The binder covered a largely hydrophobic surface of LolA, the outer membrane lipoprotein carrier protein of Pseudidiomarina sediminum, formed by strands, neighbouring helices and the loops at their edge. All structures and binding effects described here were computed rather than measured, and may be mistaken.

The target sequence was: MSLYRYLLLLSCTIIMLGSPRVGAQDAPSDALKNFLAAQQQPLPLHVNFVQRRSIEGLPRPLVSEGELTITATQVLWHTQQPLQQQLTISAEGITAGGDGTTMRGSEVVAQLLLAVLQGDAEALAQSFSYQQTEHCLALQPKAAQLQQFIREITSCGSAGIEQVTIEETQGNRSVITFTPRESQADATH

The starting binder, a nanobody, was: QVQLQESGGGLVQSGGSLRLSCAASRNDLELILMGWYRQAPGNQRELVASILRDGTIYYVDSVKGRFTISRDIAENTVYLQMNSLNPEDTAVYYCKGTSLLLPFSFSYWGKGTQVTVSS

This is the structural model for those sequences.
Amino acid sequence: MSLYRYLLLLSCTIIMLGSPRVGAQDAPSDALKNFLAAQQQPLPLHVNFVQRRSIEGLPRPLVSEGELTITATQVLWHTQQPLQQQLTISAEGITAGGDGTTMRGSEVVAQLLLAVLQGDAEALAQSFSYQQTEHCLALQPKAAQLQQFIREITSCGSAGIEQVTIEETQGNRSVITFTPRESQADATH
Amino acid sequence: QVQLQESGGGLVQSGGSLRLSCAASRNDLELILMGWYRQAPGNQRELVASILRDGTIYYVDSVKGRFTISRDIAENTVYLQMNSLNPEDTAVYYCKGTSLLLPFSFSYWGKGTQVTVSS
Repeated sequence: MSLYRYLLLLSCTIIMLGSPRVGAQDAPSDALKNFLAAQQQPLPLHVNFVQRRSIEGLPRPLVSEGELTITATQVLWHTQQPLQQQLTISAEGITAGGDGTTMRGSEVVAQLLLAVLQGDAEALAQSFSYQQTEHCLALQPKAAQLQQFIREITSCGSAGIEQVTIEETQGNRSVITFTPRESQADATH
Repeated sequence: QVQLQESGGGLVQSGGSLRLSCAASRNDLELILMGWYRQAPGNQRELVASILRDGTIYYVDSVKGRFTISRDIAENTVYLQMNSLNPEDTAVYYCKGTSLLLPFSFSYWGKGTQVTVSS
């Protein structure tokens, strides 16, 4: 029995006070759904990334590169340079290495990353205030737990996510550029 | 979650030395960058020195030759040896640690330790 069925049953029992609005308050706007649908590509999605981190305390940005695989249930984040690291992002949290150990306290960050990278309109609407521009979606977290680290995430792209900008609360900034990774990497070279 | 604790602050005469230390908890994510910042009354917090896990070091010009940053990676501890102190060095000194987790760079601050240099 799904949580949705419980919510519907509760709505029926409260009818004498008027129409329930629980679902409408949590629902994403049509504009958000349309933006994400236009931006979405079929999963699994394979991309290369380049990330430039501007970090207070360093005179030049840190640059890292690697690849992402985005599926319906998880994201595989493989940093290849400057250091090799592979992380698995799922609803349960972030897991490092081959032993499967989940990082404590990573569940909220993992769910945020999944919502953004998978284009999950329901999760985004529940967790973020949002504003749309021509090809970008700006997201501000509602929960204080996320506000400790993230001031804003901006996801841009017309035929898939092309750039994500993260403005962190302490002033650090990251720009991540994505490019398609096709069977070319597997067939060459 | 990372927790940072500074120690070693205090009152010292001009020309004197102090050694600050900052320990990070061992049950948290790896800190790729650790550093020291200071804030004097009425001023913005400024970087003093930083050290990457690979040993790359940066100092602000006003402390070069007088301050030395080092870290013990195994103990998740960063140190600041402060020599030839002058009254301009009077400030609250803060330890900062930064971890890189996927697209994020999470920064953690200590509570600060007072350094007072009398003339």

Residues are numbered sequentially along each chain, without an antibody scheme, and every swap refers to the binder. At the start, binder residues L100 to F106 of CDR3 supplied most of the contacts, with L102, P103 and F104 lying against target residues such as W77, L113 and I166. The framework and the other CDRs met the target loop around E56 and L58. This sequence was the first working design, meaning the best so far, on which swaps were made and judged.

The CDR3 pair T98->S + Y108->D seemed to hurt predicted binding. Serine traded a faint contact with target I55 for one with R53, and aspartate only grazed target F149. Although new contacts formed elsewhere, binder L101 and L102 lost their packing on target M103 and W77. Neither swap could be blamed alone, and both were dropped.

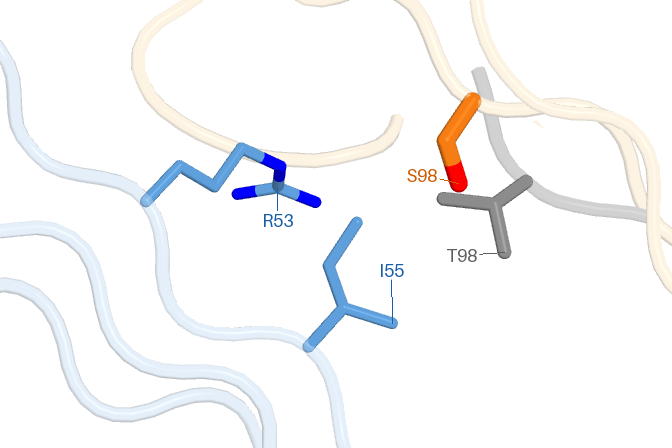
T98->S near target R53 and I55, with the old side chain in gray, the new one in orange and target residues in blue. Throughout, dashed lines are the polar contacts of just the one model drawn; only those that persist from model to model count as bonds in the text.

The predicted affinity of the L31->N variant probably rose above that of the working design. This CDR1 leucine had no stable contact, and asparagine only brushed target Q85. The pose shifted, however: the backbone of binder L100 gained a hydrogen bond to target R53 and binder L101 packed against Q85, while some packing on target W77 and I166 was lost. The benefit may have come from this reseating. N31 was carried forward.

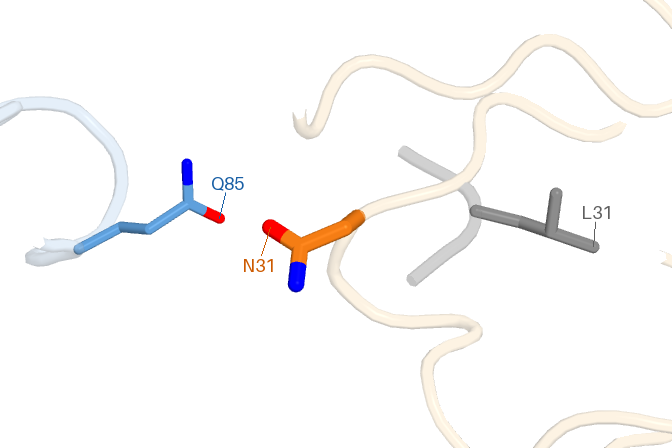
L31->N near target Q85, with the old binder laid onto the new pose.

It seemed that E30->R, in CDR1, was inconsequential for modelled binding. Glutamate had scarcely reached target L83, and arginine found no lasting partner, which may explain why reversing the charge mattered so little. The working design stayed as it was.

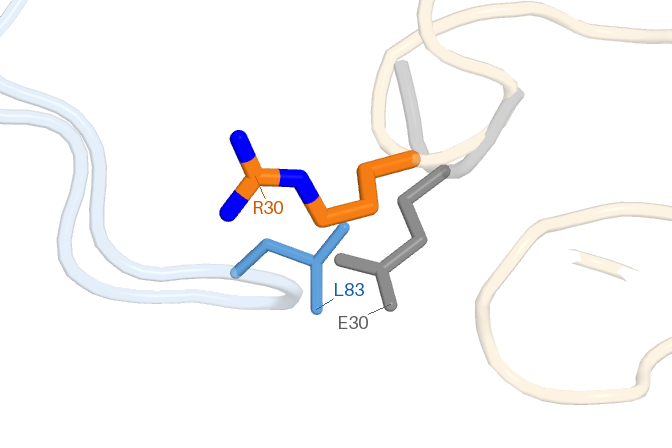
E30->R near target L83.

My reading was that S105->N + S107->P, in CDR3, left predicted binding about unchanged. Asparagine extended the polar network, with side-chain hydrogen bonds to target R53, E168 and S174. Proline, which has no backbone NH, lost the backbone hydrogen bond to target Q170. Gain and loss may have cancelled, and neither swap was kept.

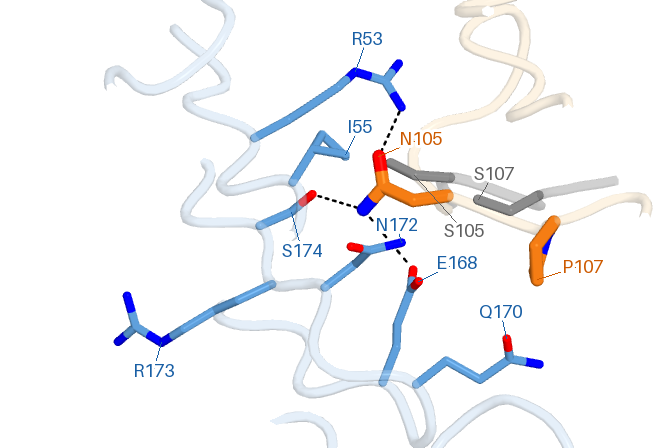
S105->N + S107->P among target R53, E168, Q170, N172 and S174.

S50->Y + P103->Y appeared to harm computed binding. In CDR2, Y50 packed more fully on target L58. In CDR3, Y103 reached target I166 and I176 but gave up the proline's packing on W77 and its backbone hydrogen bond to Q51. Those losses may have outweighed the added surface, and the pair was discarded.

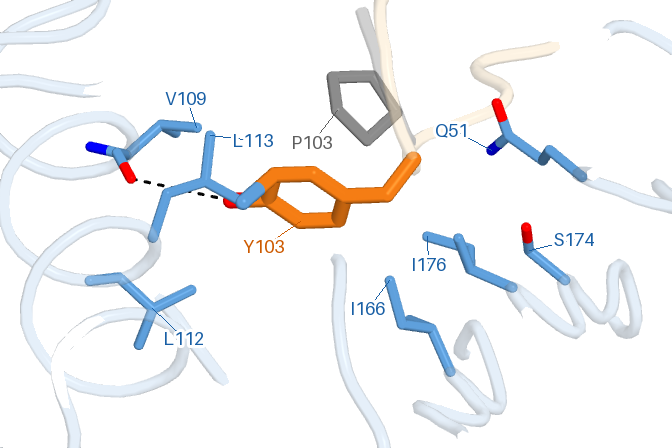
P103->Y among target Q51, L113, I166 and I176.

With E30->V + L102->Y, predicted affinity probably sank below that of the working design. Valine made no stable contact. Tyrosine packed on target W77 and L87 instead of I94, and the pose moved, costing binder L100 and Y102 their backbone hydrogen bonds to target R53. Since position 30 had tolerated arginine, the bulky ring was the likelier cause. Neither swap was retained.

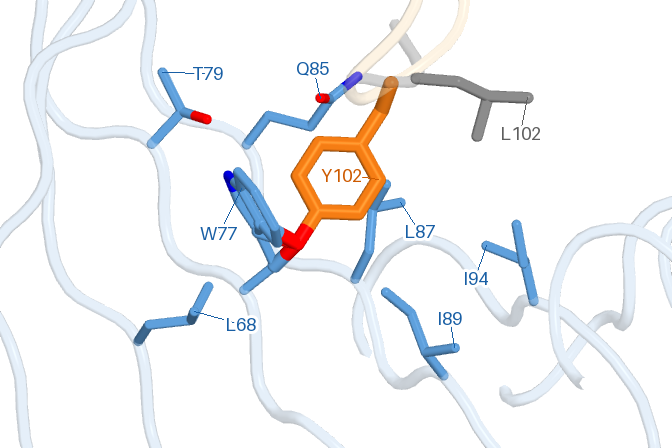
L102->Y among target W77, L87 and I94.

Placed in the working design, N31->R + T98->S seemed unfavorable to predicted binding. Arginine lost the light touch on target Q85, and serine lost that on I55. Such small changes did not explain the result well, although undoing the earlier asparagine may have contributed. The pair was set aside.

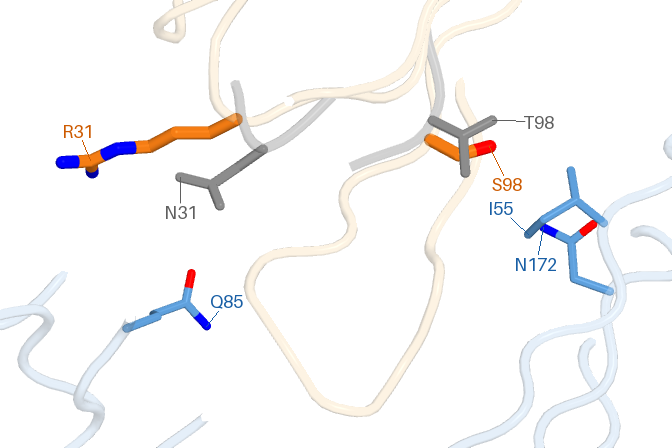
N31->R + T98->S near target I55, Q85 and N172.

I took L33->M + P103->N to weaken predicted binding greatly. The CDR1 methionine added packing on target L58 and asparagine kept the proline's contacts, while binder L101 left target L87. The contacts hardly accounted for so large a fall. Burying a polar amide beside target W77 and L113, and losing proline's rigidity, were plausible costs. Both swaps were rejected.

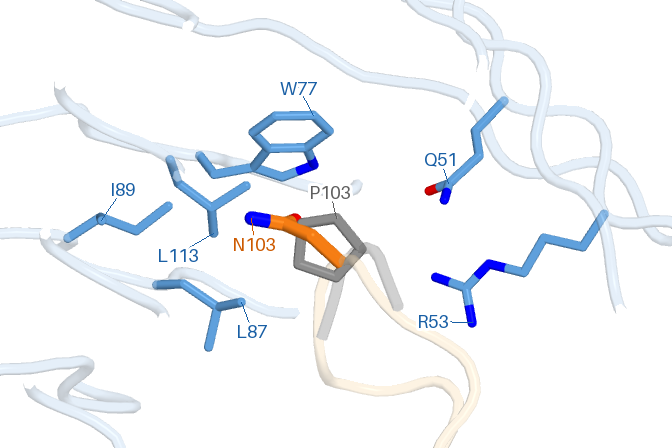
P103->N among target Q51, W77 and L113.

E30->R + F106->Y seemed to help modelled binding. Arginine merely grazed target L83. The CDR3 tyrosine packed on target F149 as phenylalanine had, and binder F104 now joined it there. Because E30->R alone had been neutral on the same background, the tyrosine probably deserved the credit, perhaps because its hydroxyl suited the polar rim of the site. Both swaps entered the working design.

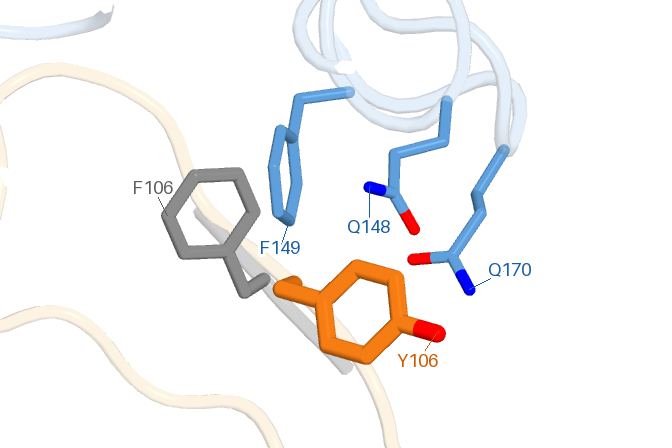
F106->Y beside target Q148, F149 and Q170.

The T56->P + S107->D variant probably exceeded the working design in predicted affinity. Position 56, in CDR2, made no stable contact before or after. Aspartate kept the backbone hydrogen bond to target Q170 and added one to N172, whose amide is a natural donor to a carboxylate. Binder Y37 and Y58 also gained packing on target E56 and L58, while binder L52 left target L62. The contributions could not be separated, and both swaps were carried forward.

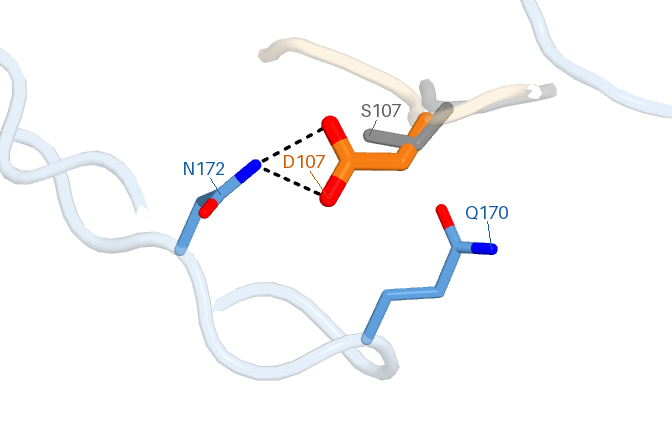
S107->D beside target Q170 and N172.

It seemed that S99->A + Y106->F, both in CDR3, worked against predicted binding. Alanine lost a slight contact with target R53, while phenylalanine still packed on F149. The loop's hydrogen bonds rearranged, with binder L100 losing one to target R53 and binder S105 one to E168. This fitted a preference for tyrosine at 106, though alanine may have shared the blame. The working design was unchanged.

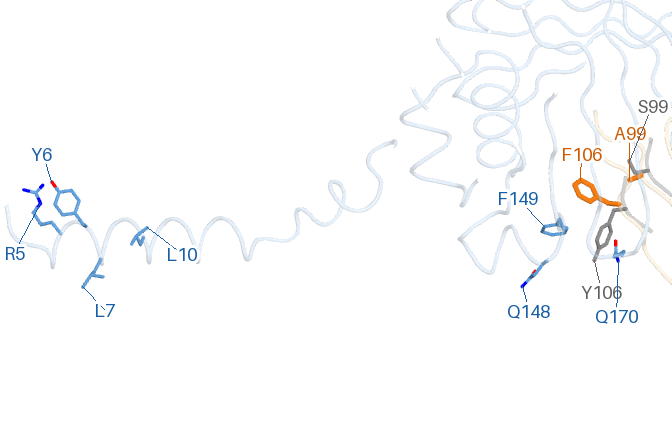
S99->A + Y106->F, with target Q148, F149 and Q170 among the residues drawn.

My estimate was that L33->F + L102->S weakened computed binding. Phenylalanine spread from target I55 onto L58 and L62. Serine kept the backbone hydrogen bond to target R53 but lost the packing on I94, and binder L101 left target M103. A small polar group probably filled this greasy site poorly, and the pair was dropped.

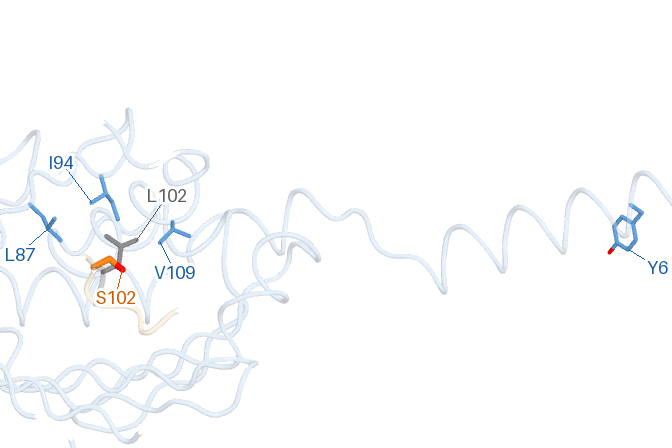
L102->S near target L87, I94 and V109.

The CDR3 pair L100->W + D107->K seemed to hurt predicted binding severely. The complex could no longer be modelled reliably, so no new contacts could be assigned. Tryptophan may have crowded the space that leucine filled against target R53 and L62, and lysine could not accept a hydrogen bond from target N172 as aspartate could. Neither was kept.

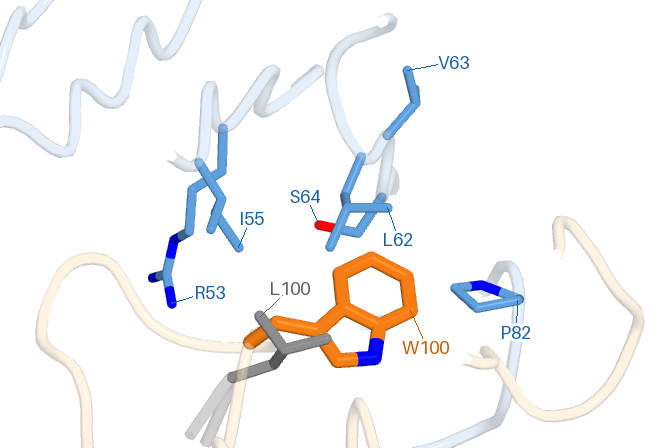
L100->W near target R53, I55 and L62.

The predicted affinity of K96->S + S105->N, again in CDR3, probably fell below that of the working design. Lysine had lain lightly against target I55 and E56, having formed a salt bridge with E56 at the start, and serine reached neither. Asparagine again bonded to target R53 and E168, but the pose shifted and binder Y37 and F104 lost packing. As N105 had been tolerated in an earlier pair, losing the lysine was the stronger suspect. Both swaps were discarded.

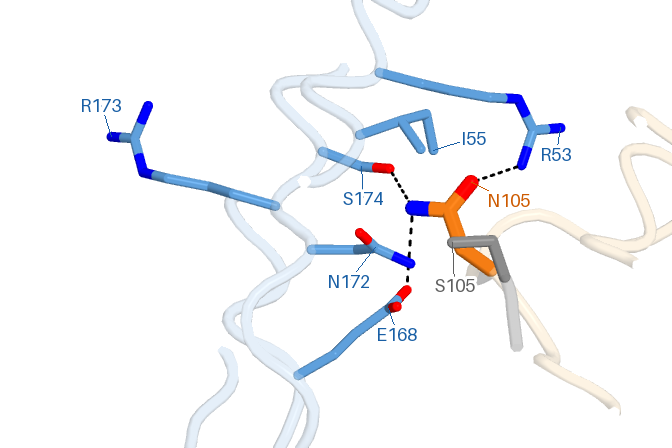
S105->N among target R53, E168 and N172.

In the working design, P103->W + S105->R seemed strongly unfavorable to predicted binding. No trustworthy placement of the binder emerged. Both swaps put large side chains where compact ones had fitted, proline against target W77 and L113 and serine against E168 and N172, so crowding was a reasonable inference. The pair was not adopted.

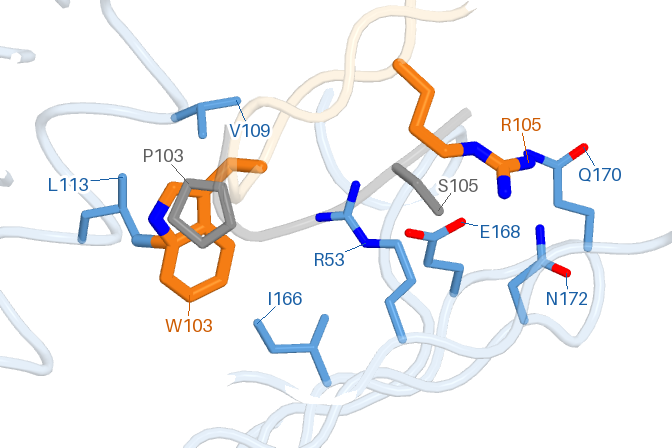
P103->W + S105->R near target R53, L113, I166, E168 and N172.

I judged that L100->Y weakened predicted binding sharply. Tyrosine kept the leucine's contacts with target R53 and L62, although binder Y37 and F104 lost packing on target E56 and E168. These changes explained little of so large an effect. Together with the tryptophan design, this lone swap suggested that the site accommodated aromatic rings badly. Leucine stayed.

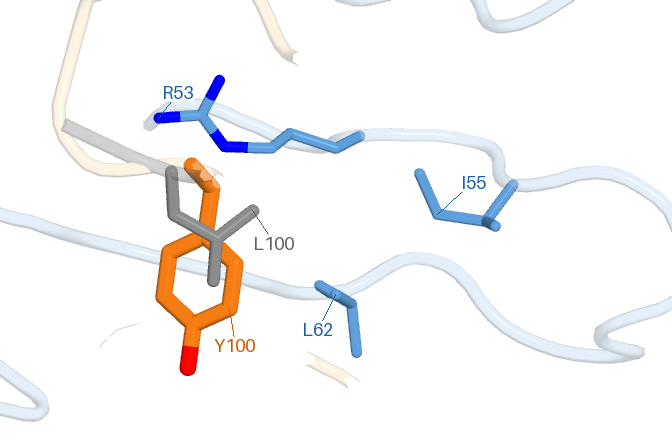
L100->Y against target R53, I55 and L62.

I32->L + D107->N appeared to hurt modelled binding. Position 32, in CDR1, had no stable target contact with either residue, and asparagine preserved the hydrogen bonds to target Q170 and N172. The contacts left the decline unexplained; a weaker bond from the neutral amide, or altered packing within the binder, was possible. Neither swap was retained.

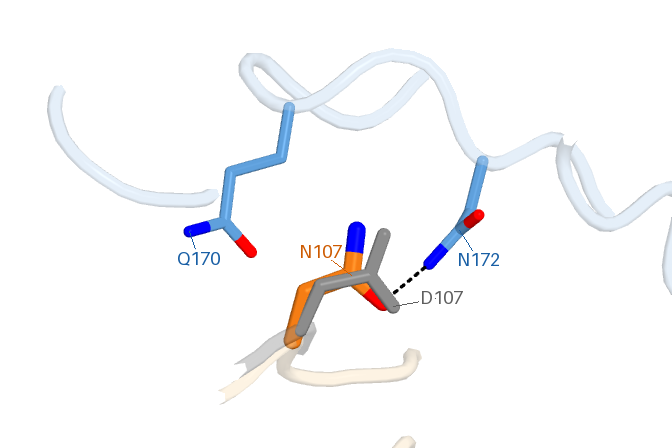
D107->N beside target Q170 and N172.

The best design overall therefore carried E30->R + L31->N + T56->P + F106->Y + S107->D. It was predicted to bind far better than the starting nanobody, with a confidently modelled interface.

Its sequence was: QVQLQESGGGLVQSGGSLRLSCAASRNDLRNILMGWYRQAPGNQRELVASILRDGPIYYVDSVKGRFTISRDIAENTVYLQMNSLNPEDTAVYYCKGTSLLLPFSYDYWGKGTQVTVSS

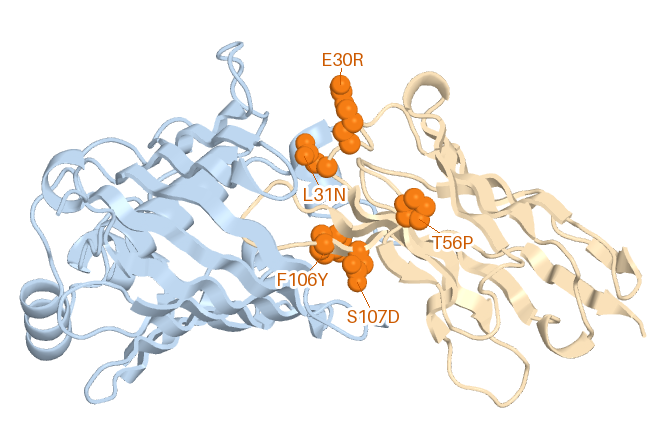
The final complex, with the target in pale blue, the binder in pale orange and the side chains that differ from the start as orange spheres.

Against this target, the predictions favored a closely fitted hydrophobic CDR3. Binder L100 and L102 lay on target L62 and I94, L101 on L87 and M103, P103 on W77 and L113, and F104 on V109, F149, I150 and I166, while the loop's backbone bonded to target Q51 and R53. At the rim they favored a small polar residue at binder 105 for target E168 and N172, tyrosine at 106 against F149, and aspartate at 107 for Q170 and N172. Binder L33, Y37, L47 and Y58 covered the target loop from I55 to P59, and asparagine was preferred at 31, apparently through its effect on the pose. The clearest thing to avoid was an aromatic ring at 100. On the weaker evidence of paired swaps, the predictions also disfavored bulkier or polar replacements at 102 and 103, long basic side chains at 105 and 107, and the loss of K96.